# Substitutions in a nanobody against redox-active disulfide protein 2

The target was redox-active disulfide protein 2 from a Heimdallarchaeota archaeon.

Target sequence: MIKEIEVFGPGCAKCKALKKSAEEAVEKLGWTHVKILYNTDMADVIQRGISATPALAVDGKVVLSGRYLPVNKLVALLQESE

Starting nanobody, numbered sequentially along the chain: QVQLQESGGGLVQAGGSLRLSCAASGNIDGLYFMGWYRQAPGKEREFVAAIDSGGTAYYADSVKGRFTISRDNAKNTVYLQMNSLKPEDTAVYYCASFDGGYWGQGTQVTVSS

Folding the sequences together gives this model.
């Protein structure tokens, strides 16, 4: 069961779009238990081995980097990670 | 749609200095975070330094105090000043834009003992 989604980025437009897509995807799935974090600490990004932003991790595992996804594609990605 | 062009690599003796440049061109609006990675023969590519659009710099522990990253936003260029160079700094240095995952072709830095 997924408990946490973390979106990484320095606050660029694509980073904000990915965060919004994650919020909407969780809402569409009815996952009220999932916590969405927005990590703008680029030191953490670098330490995690992320070389392309925006990025998204599910329960600590990076599953998307270097782009955002619209809500429907992100729903599909999250269901694959369950 | 971003092109990154490195320059400034070369051969230098241990203890010496080099300054790398990375010029960005193309659709460069919104590039927040740029930096440098390096790859020595037979090793994985490793992070060296990065700088955000506001000028905050981040360094790998192995280069702190010796390397300085800076940027000139008017020229869309990022610089890496490498001082007190060691033979273990020998590698191909790649400029990178974290925004969208763009990479340069690399510039060789060779530090002889």
């Amino acid at each position: 069961m997924i408990k946490e989604i973390e979106v990484f980025g320095p606050g660029c437009a694509k980073c904000k779009a990915l965060k919004k897509s994650a919020e909407e995807a969780v809402e569409k799935l009815g996952w009220t238990h999932v916590k969405i974090l927005y990590n703008t600490d680029m030191a953490d990004v670098i330490q995690r081995g992320i070389s392309a932003t925006p990025a998204l991790a599910v329960d600590g595992k990076v599953v998307l980097s270097g782009r955002y996804l619209p809500v429907n594609k992100l729903v599909a990605l999250l269901q694959e990670s369950e | 749609q971003v092109q990154l062009q490195e320059s400034g690599g070369g051969l230098v003796q241990a203890g010496g200095s080099l300054r790398l440049s990375c010029a960005a061109s193309g659709n460069i609006d919104g590039l927040y975070f740029m930096g440098w990675y390096r790859q020595a023969p037979g090793k994985e590519r490793e992070f060296v330094a990065a700088i955000d659009s506001g000028g905050t710099a981040y360094y790998a522990d192995s280069v702190k105090g010796r390397f300085t990253i800076s940027r000139d936003n008017a020229k869309n260029t990022v610089y890496l000043q490498m001082n007190s160079l060691k033979p273990e700094d020998t590698a191909v240095y790649y400029c990178a834009s974290f925004d969208g995952g763009y990479w340069g072709q690399g510039t060789q830095v060779t530090v002889s003992s």

All structures and binding outcomes here were computed rather than measured.

## Step 1: p.Phe98Tyr

Our model estimated that p.Phe98Tyr boosted binding. In the binder's CDR3 loop, Phe98 had rested against target Ile46 and Ser51, with a backbone-to-backbone hydrogen bond to Thr53. Tyrosine kept that bond and the Ser51 contact, traded Ile46 for Met42, and made a further hydrogen bond from its backbone to Thr53. The added hydroxyl had no clear partner, so the gain may have come from how the ring settled. This variant became the working design.

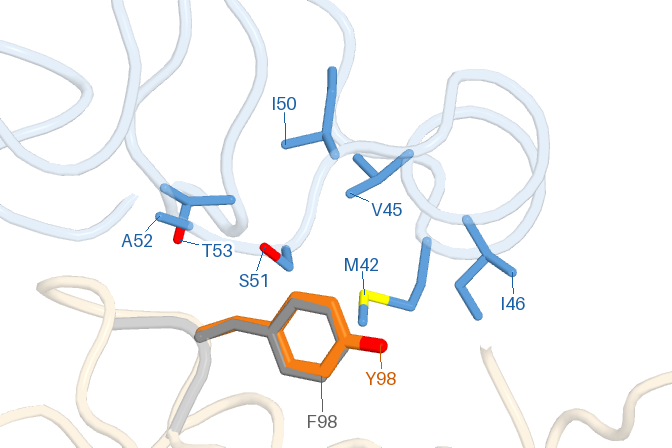
The p.Phe98Tyr substitution, with the old side chain in gray, the new one in orange, and target residues including Met42, Ile46, Ser51 and Thr53 in blue. These views use one predicted model apiece and draw its polar contacts as dashes; a bond that most other predictions lack is treated as absent in the text.

## Step 2: p.Tyr98Ala

With p.Tyr98Ala, predicted binding suffered badly. Tyrosine had lain against target Met42 and Ser51, and with only a methyl group in its place, the binder could not be positioned reliably. Alanine can make the same backbone hydrogen bonds, which suggests the ring was needed to seat the loop. Tyr98 stayed.

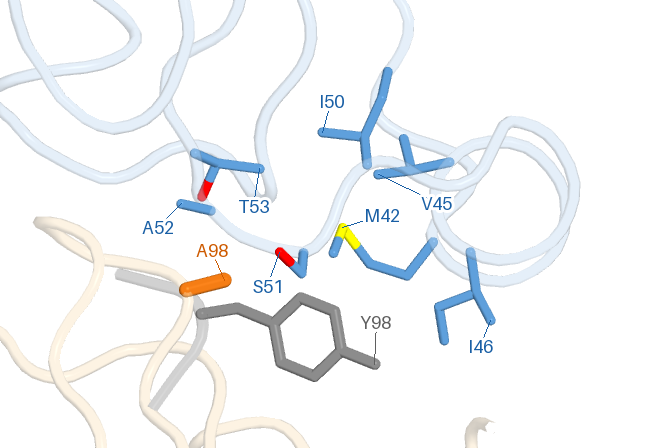
The p.Tyr98Ala site beside target Met42, Ile46, Ser51 and Thr53.

## Step 3: p.Phe33Arg/p.Gly101Thr

The pair p.Phe33Arg/p.Gly101Thr was flagged for a large drop in predicted affinity. Phe33 in CDR1 had touched target Met42, while Gly101 in CDR3 had grazed target Ser51 and Ala52. No dependable complex emerged afterward. A charge beside nonpolar methionine or a branched side chain replacing flexible glycine could each have been responsible, and neither was kept.

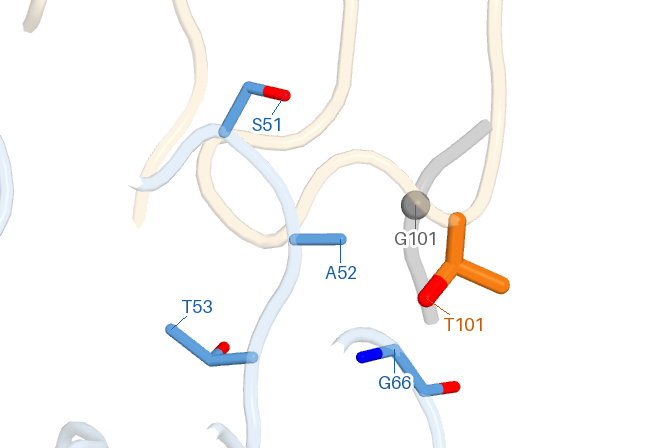
The p.Gly101Thr site, laid onto the earlier design's pose, with target Ser51, Ala52, Thr53 and Gly66.

## Step 4: p.Asp99Leu

Carrying p.Asp99Leu, the binder was expected to attach far less firmly. Asp99 in CDR3 had only brushed target Cys12 and Thr53, yet the leucine variant found no convincing position on the target. Those faint contacts did not explain so large a loss, though leucine may have been too bulky here. The working design was unchanged.

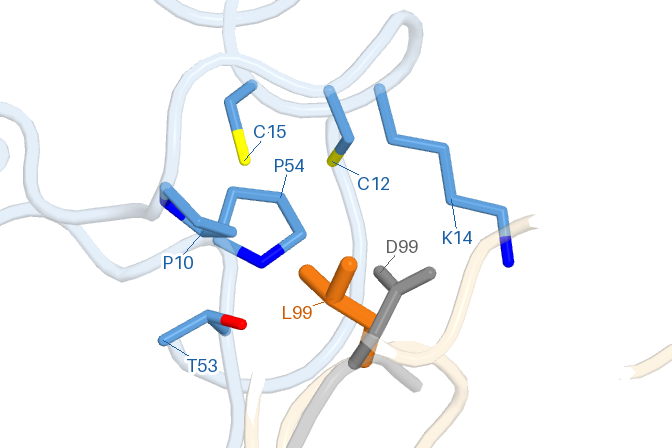
The p.Asp99Leu variant overlaid on the earlier pose, near target Pro10, Cys12 and Thr53.

## Step 5: p.Tyr58Phe

For p.Tyr58Phe, the computed binding verdict was neutral. With or without its hydroxyl, this CDR2 ring lay against target Met42, Ala43 and Ile46. These are nonpolar residues, so the ring's carbon surface probably supplied most of the contact in this setting. The working design retained Tyr58.

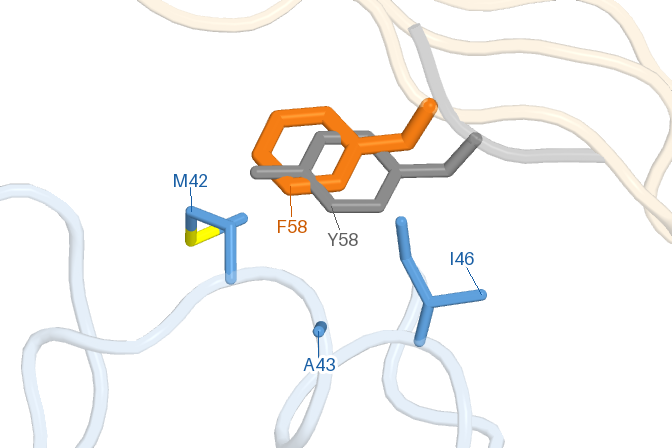
The p.Tyr58Phe site with target Met42, Ala43 and Ile46.

## Step 6: p.Tyr98Thr

Our model estimated that p.Tyr98Thr greatly diminished binding. Where tyrosine had reached target Met42 and Ser51 and bonded to Thr53, threonine left the whole binding arrangement uncertain. A hydroxyl on a short, branched side chain was apparently no replacement for a broad ring, and the substitution was dropped.

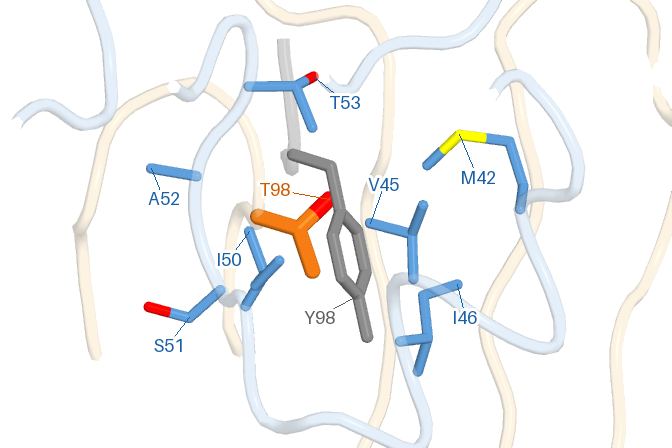
A close view of p.Tyr98Thr and target Met42, Ile46, Ser51 and Thr53.

## Step 7: p.Tyr32Ile/p.Asp99Val

With p.Tyr32Ile/p.Asp99Val, modelled binding improved. Ile32 in CDR1 preserved tyrosine's contacts with target Pro10 and Cys12. Val99 in CDR3 now nestled against those same residues, whereas aspartate had only skimmed Cys12 and Thr53.

Compact hydrophobic side chains plausibly suited this proline and cysteine surface. Leucine at 99 had fared poorly alongside Tyr32, so shape or the neighboring residue probably mattered too. Neither substitution could be credited alone, and both entered the working design.

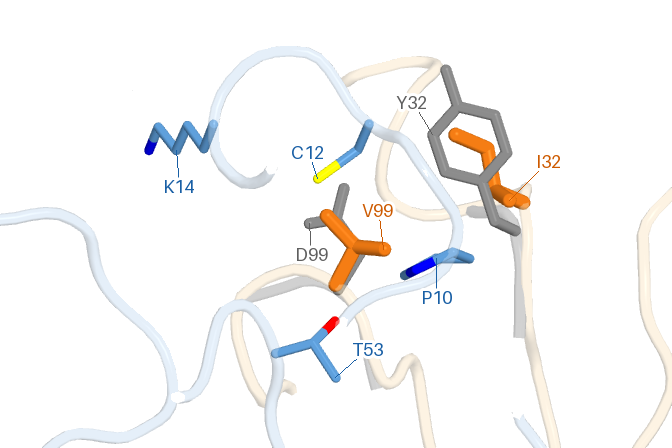
The p.Tyr32Ile/p.Asp99Val pair with target Pro10, Cys12, Lys14 and Thr53.

## Step 8: p.Tyr58Phe

Repeated on the updated working design, p.Tyr58Phe registered a fall in predicted affinity. Tyrosine and phenylalanine both touched target Ala43 and Ile46, so the contacts offered no explanation. The same substitution had been neutral in step 5, a reminder that a result may not transfer between backgrounds. Tyr58 remained.

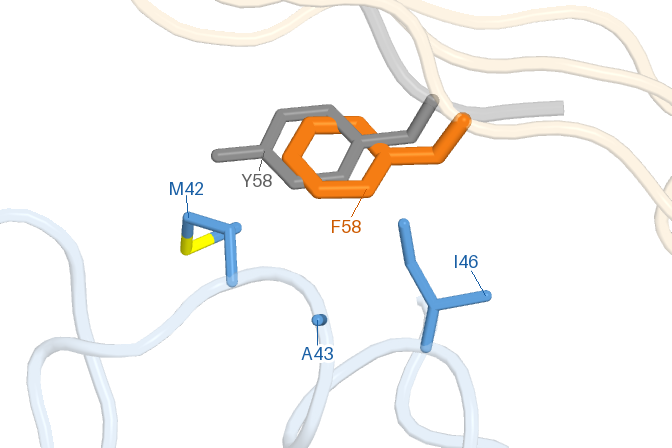
The p.Tyr58Phe substitution next to target Met42, Ala43 and Ile46.

## Step 9: p.Tyr58Phe/p.Tyr98Arg

Carrying p.Tyr58Phe/p.Tyr98Arg, the binder was predicted to hold on much less firmly. Its Tyr58 had met target Ala43 and Ile46, and its Tyr98 had spanned Met42, Ile46 and Ser51, but the variant could not be placed with confidence. Since p.Tyr58Phe alone had cost less, arginine probably added to the damage by bringing charge into a largely nonpolar site. Both were discarded.

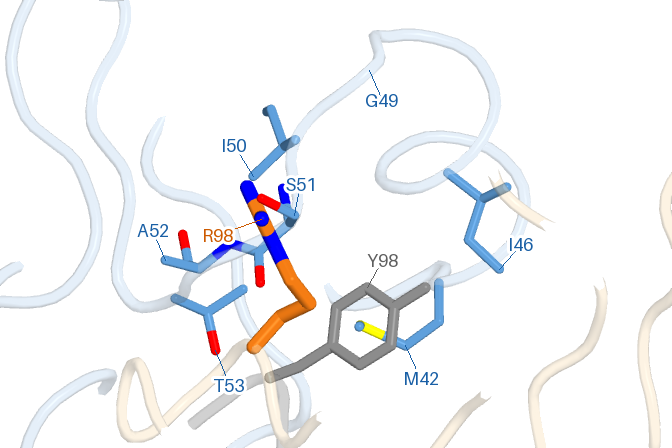
The p.Tyr98Arg site, superimposed on the earlier pose, with target Met42, Ile46, Ser51 and Thr53.

## Step 10: p.Tyr98Leu

For p.Tyr98Leu, the predicted binding verdict was strongly unfavorable. Leucine kept the backbone pairing with target Thr53 and even added a hydrogen bond to it, but lost tyrosine's packing against Met42, Ile46 and Ser51. Hydrophobic character and backbone bonds seemed insufficient without the ring's reach and flat shape. Tyr98 was retained.

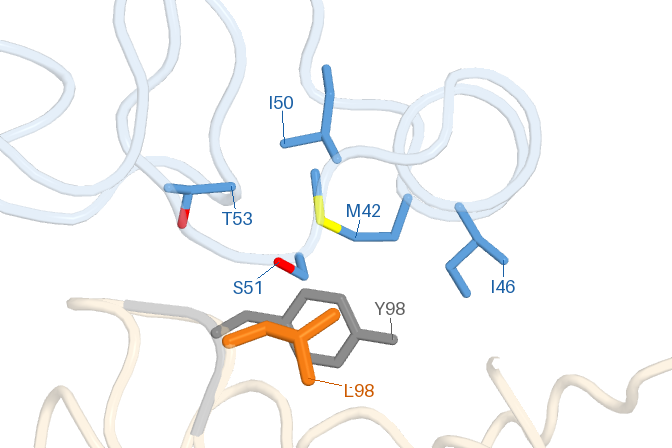
The p.Tyr98Leu substitution among target Met42, Ile46, Ile50, Ser51 and Thr53.

## Step 11: p.Tyr98Glu

Our model estimated that p.Tyr98Glu sharply weakened binding. Tyrosine's contacts with target Met42, Ile46, Ser51 and Thr53 gave way to a complex too uncertain to interpret. Taking a carboxylate out of water is costly, and this mostly nonpolar patch likely offered little in return. Glutamate was not carried forward.

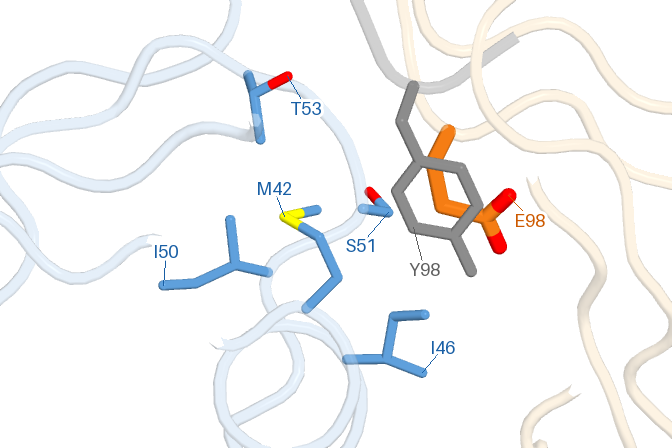
The p.Tyr98Glu site with target Met42, Ile46, Ser51 and Thr53.

## Step 12: p.Tyr98Met

In the case of p.Tyr98Met, computed binding suffered. Methionine still touched target Ser51 and bonded to Thr53 through its backbone, but gave up Met42 and Ile46. The loss was milder than with leucine, perhaps because a longer, flexible chain could cover part of the ring's footprint. The working design kept tyrosine.

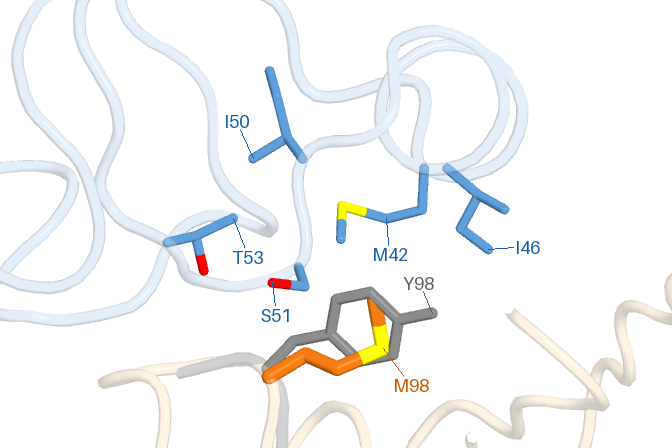
A close view of p.Tyr98Met beside target Met42, Ile46, Ser51 and Thr53.

## Step 13: p.Asp52Tyr

The p.Asp52Tyr substitution registered a rise in predicted affinity. Asp52 in the binder's CDR2 had made no consistent contact with the target. Tyrosine reached target Pro10 and Met42 and formed a hydrogen bond to the backbone of Thr40. It appeared to bridge a gap, offering a ring to the nonpolar side chains and a hydroxyl to the polar backbone. Tyr52 joined the working design.

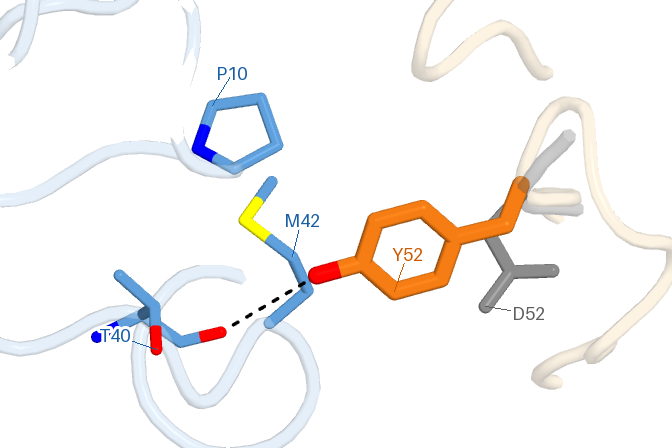
The p.Asp52Tyr substitution with target Pro10, Thr40 and Met42.

## Step 14: p.Val99Gln

Carrying p.Val99Gln, the binder was expected to attach far more weakly. Glutamine touched target Pro10 and Cys12 just as valine had, so the contacts alone did not account for the drop. Together with the earlier leucine result, it hinted that this position had little room for longer side chains, whether polar or not. Val99 stayed.

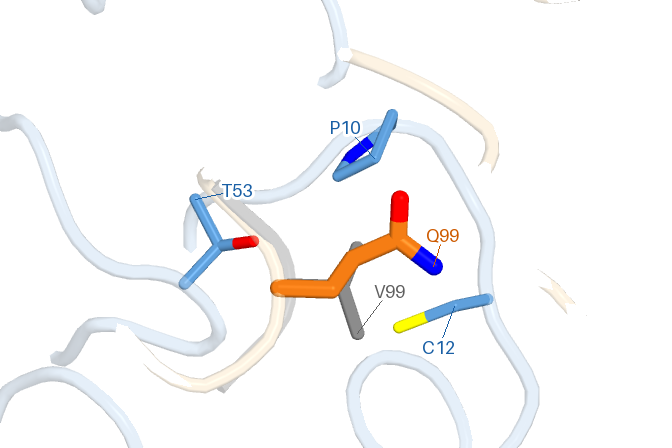
The p.Val99Gln site beside target Pro10, Cys12 and Thr53.

## Step 15: p.Gly101Phe

For p.Gly101Phe, the modelled binding verdict was heavily unfavorable. Glycine had made only glancing contact with target Ser51, Ala52 and Thr53, and phenylalanine yielded no trustworthy complex. Light contact need not mean spare room: the ring may have crowded the target or disturbed the shape of CDR3. Gly101 was kept.

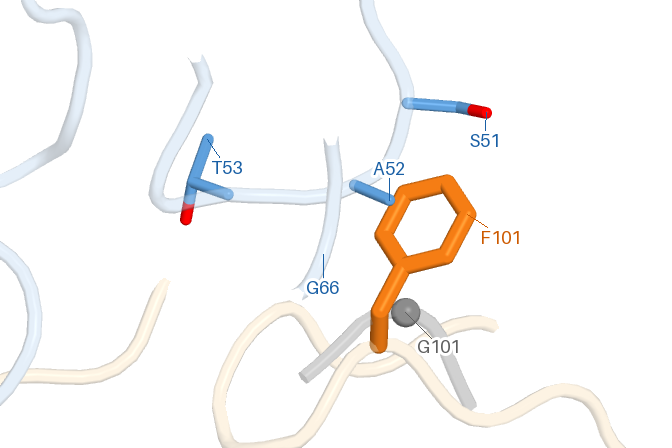
The p.Gly101Phe variant placed on the earlier pose, with target Ser51, Ala52, Thr53 and Gly66.

## Step 16: p.Phe33Leu

Our model estimated that p.Phe33Leu severely reduced binding. In the working design, Phe33 spanned target Pro10, Met42 and Ile46, whereas leucine reached only Met42. The binder's Tyr98 also lost a hydrogen bond from its backbone to target Thr53, suggesting that the CDR1 ring both covered the patch and helped position CDR3. Phe33 remained.

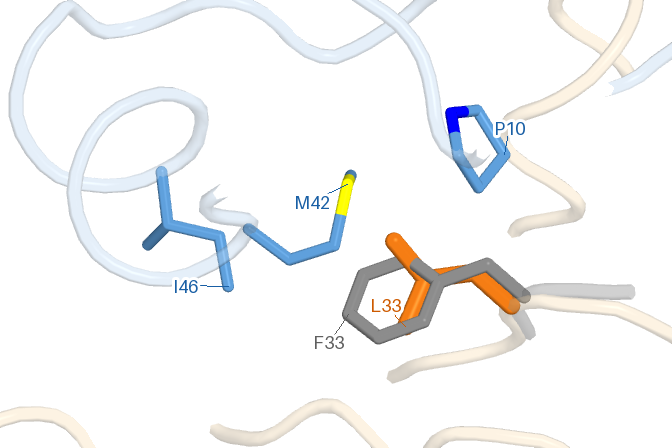
The p.Phe33Leu substitution with target Pro10, Met42 and Ile46.

## Step 17: p.Tyr52Leu

With p.Tyr52Leu, predicted binding was essentially unaffected. Leucine held on to target Met42 but lost Pro10 and the hydrogen bond to Thr40, while the binder's Tyr98 slipped away from target Ile46. This suggested that covering Met42 mattered more at binder position 52 than the hydrogen bond did. With no clear gain, Tyr52 stayed.

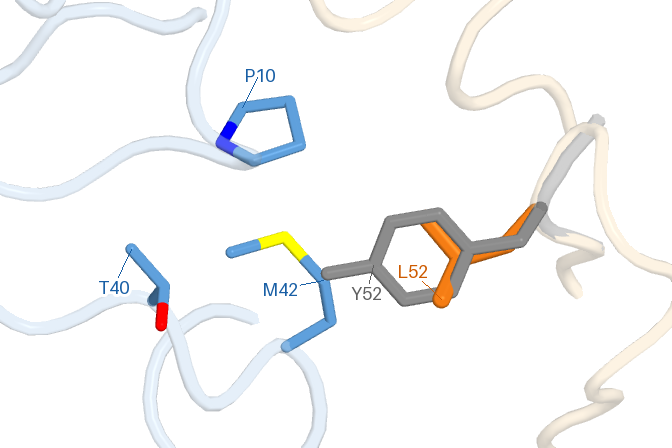
The p.Tyr52Leu site near target Pro10, Thr40 and Met42.

## Step 18: p.Tyr58Ile

Predicted affinity came back roughly flat for p.Tyr58Ile. Like tyrosine, isoleucine lay against target Met42, Ala43 and Ile46. Elsewhere, binder Tyr52 gained a hydrogen bond to the backbone of target Met42 and left Pro10, and framework Tyr37 lost touch with target Ser51. A ring thus seemed dispensable at 58 in this background, but the working design kept Tyr58.

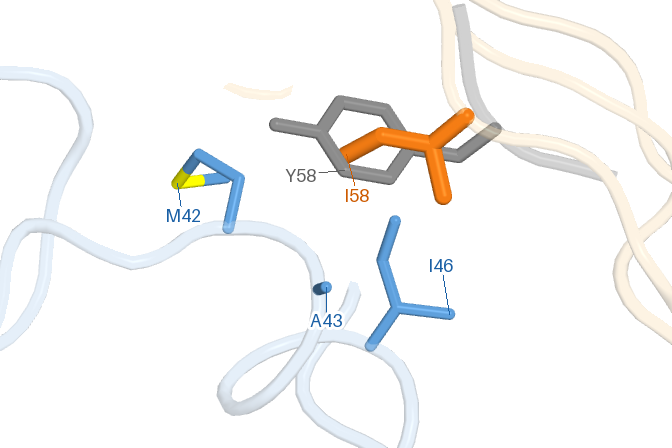
The p.Tyr58Ile substitution alongside target Met42, Ala43 and Ile46.

## Step 19: p.Gly30Asp

Carrying p.Gly30Asp, the binder was predicted to attach more firmly. Gly30 in CDR1 had lacked a steady partner, whereas aspartate formed a salt bridge with target Lys14. The neighboring binder residue, Asp29, also settled against target Ala13 and hydrogen-bonded to its backbone. Pairing opposite charges probably drew this stretch of loop in and extended the interface. Asp30 was carried forward.

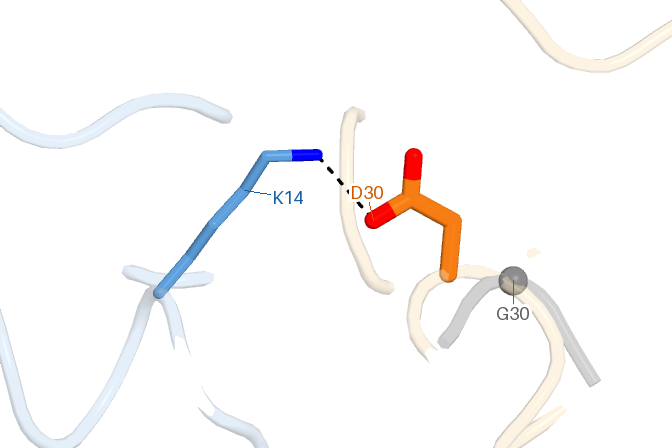
The p.Gly30Asp substitution with target Lys14.

## The final design

The best design overall carried p.Gly30Asp/p.Tyr32Ile/p.Asp52Tyr/p.Phe98Tyr/p.Asp99Val. Its predicted binding was far better than the starting nanobody's, and its interface was modelled with confidence.

Final sequence: QVQLQESGGGLVQAGGSLRLSCAASGNIDDLIFMGWYRQAPGKEREFVAAIYSGGTAYYADSVKGRFTISRDNAKNTVYLQMNSLKPEDTAVYYCASYVGGYWGQGTQVTVSS

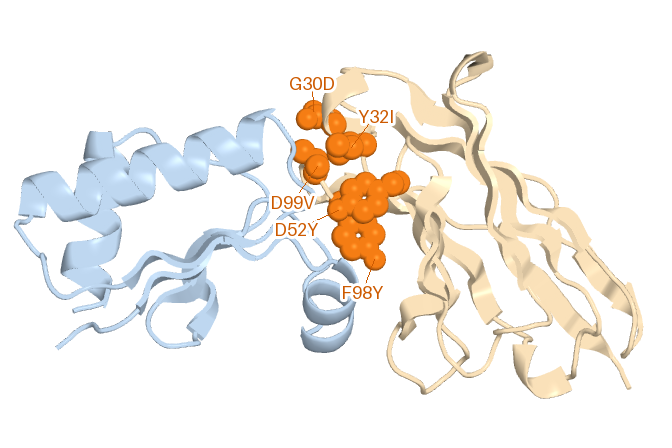
The whole final complex, with the target in pale blue, the binder in pale orange, and side chains that differ from the start as orange spheres.

## What this target wants from a binder

The predictions favored aromatic rings at binder positions 33 and 98, covering the target's nonpolar Met42 and Ile46. Tyrosine did best at 98, where it also reached target Ser51 and, along with binder Gly100, paired with the backbone of target Thr53. The framework added contacts from Phe47 to target Ile46, and from Tyr37 and Trp103 to target Ser51.

Around that core, the models favored compact Ile32 and Val99, introduced together, near target Pro10 and Cys12. Tyrosine or leucine served at binder position 52 against target Met42, and tyrosine or isoleucine at 58, where phenylalanine was neutral or worse depending on the background. Added charge helped where it had a partner, with binder Asp30 facing target Lys14.

The predictions argued against small, aliphatic or charged residues at binder position 98, leucine in place of the ring at 33, longer side chains such as leucine or glutamine at 99, and bulk in place of Gly101.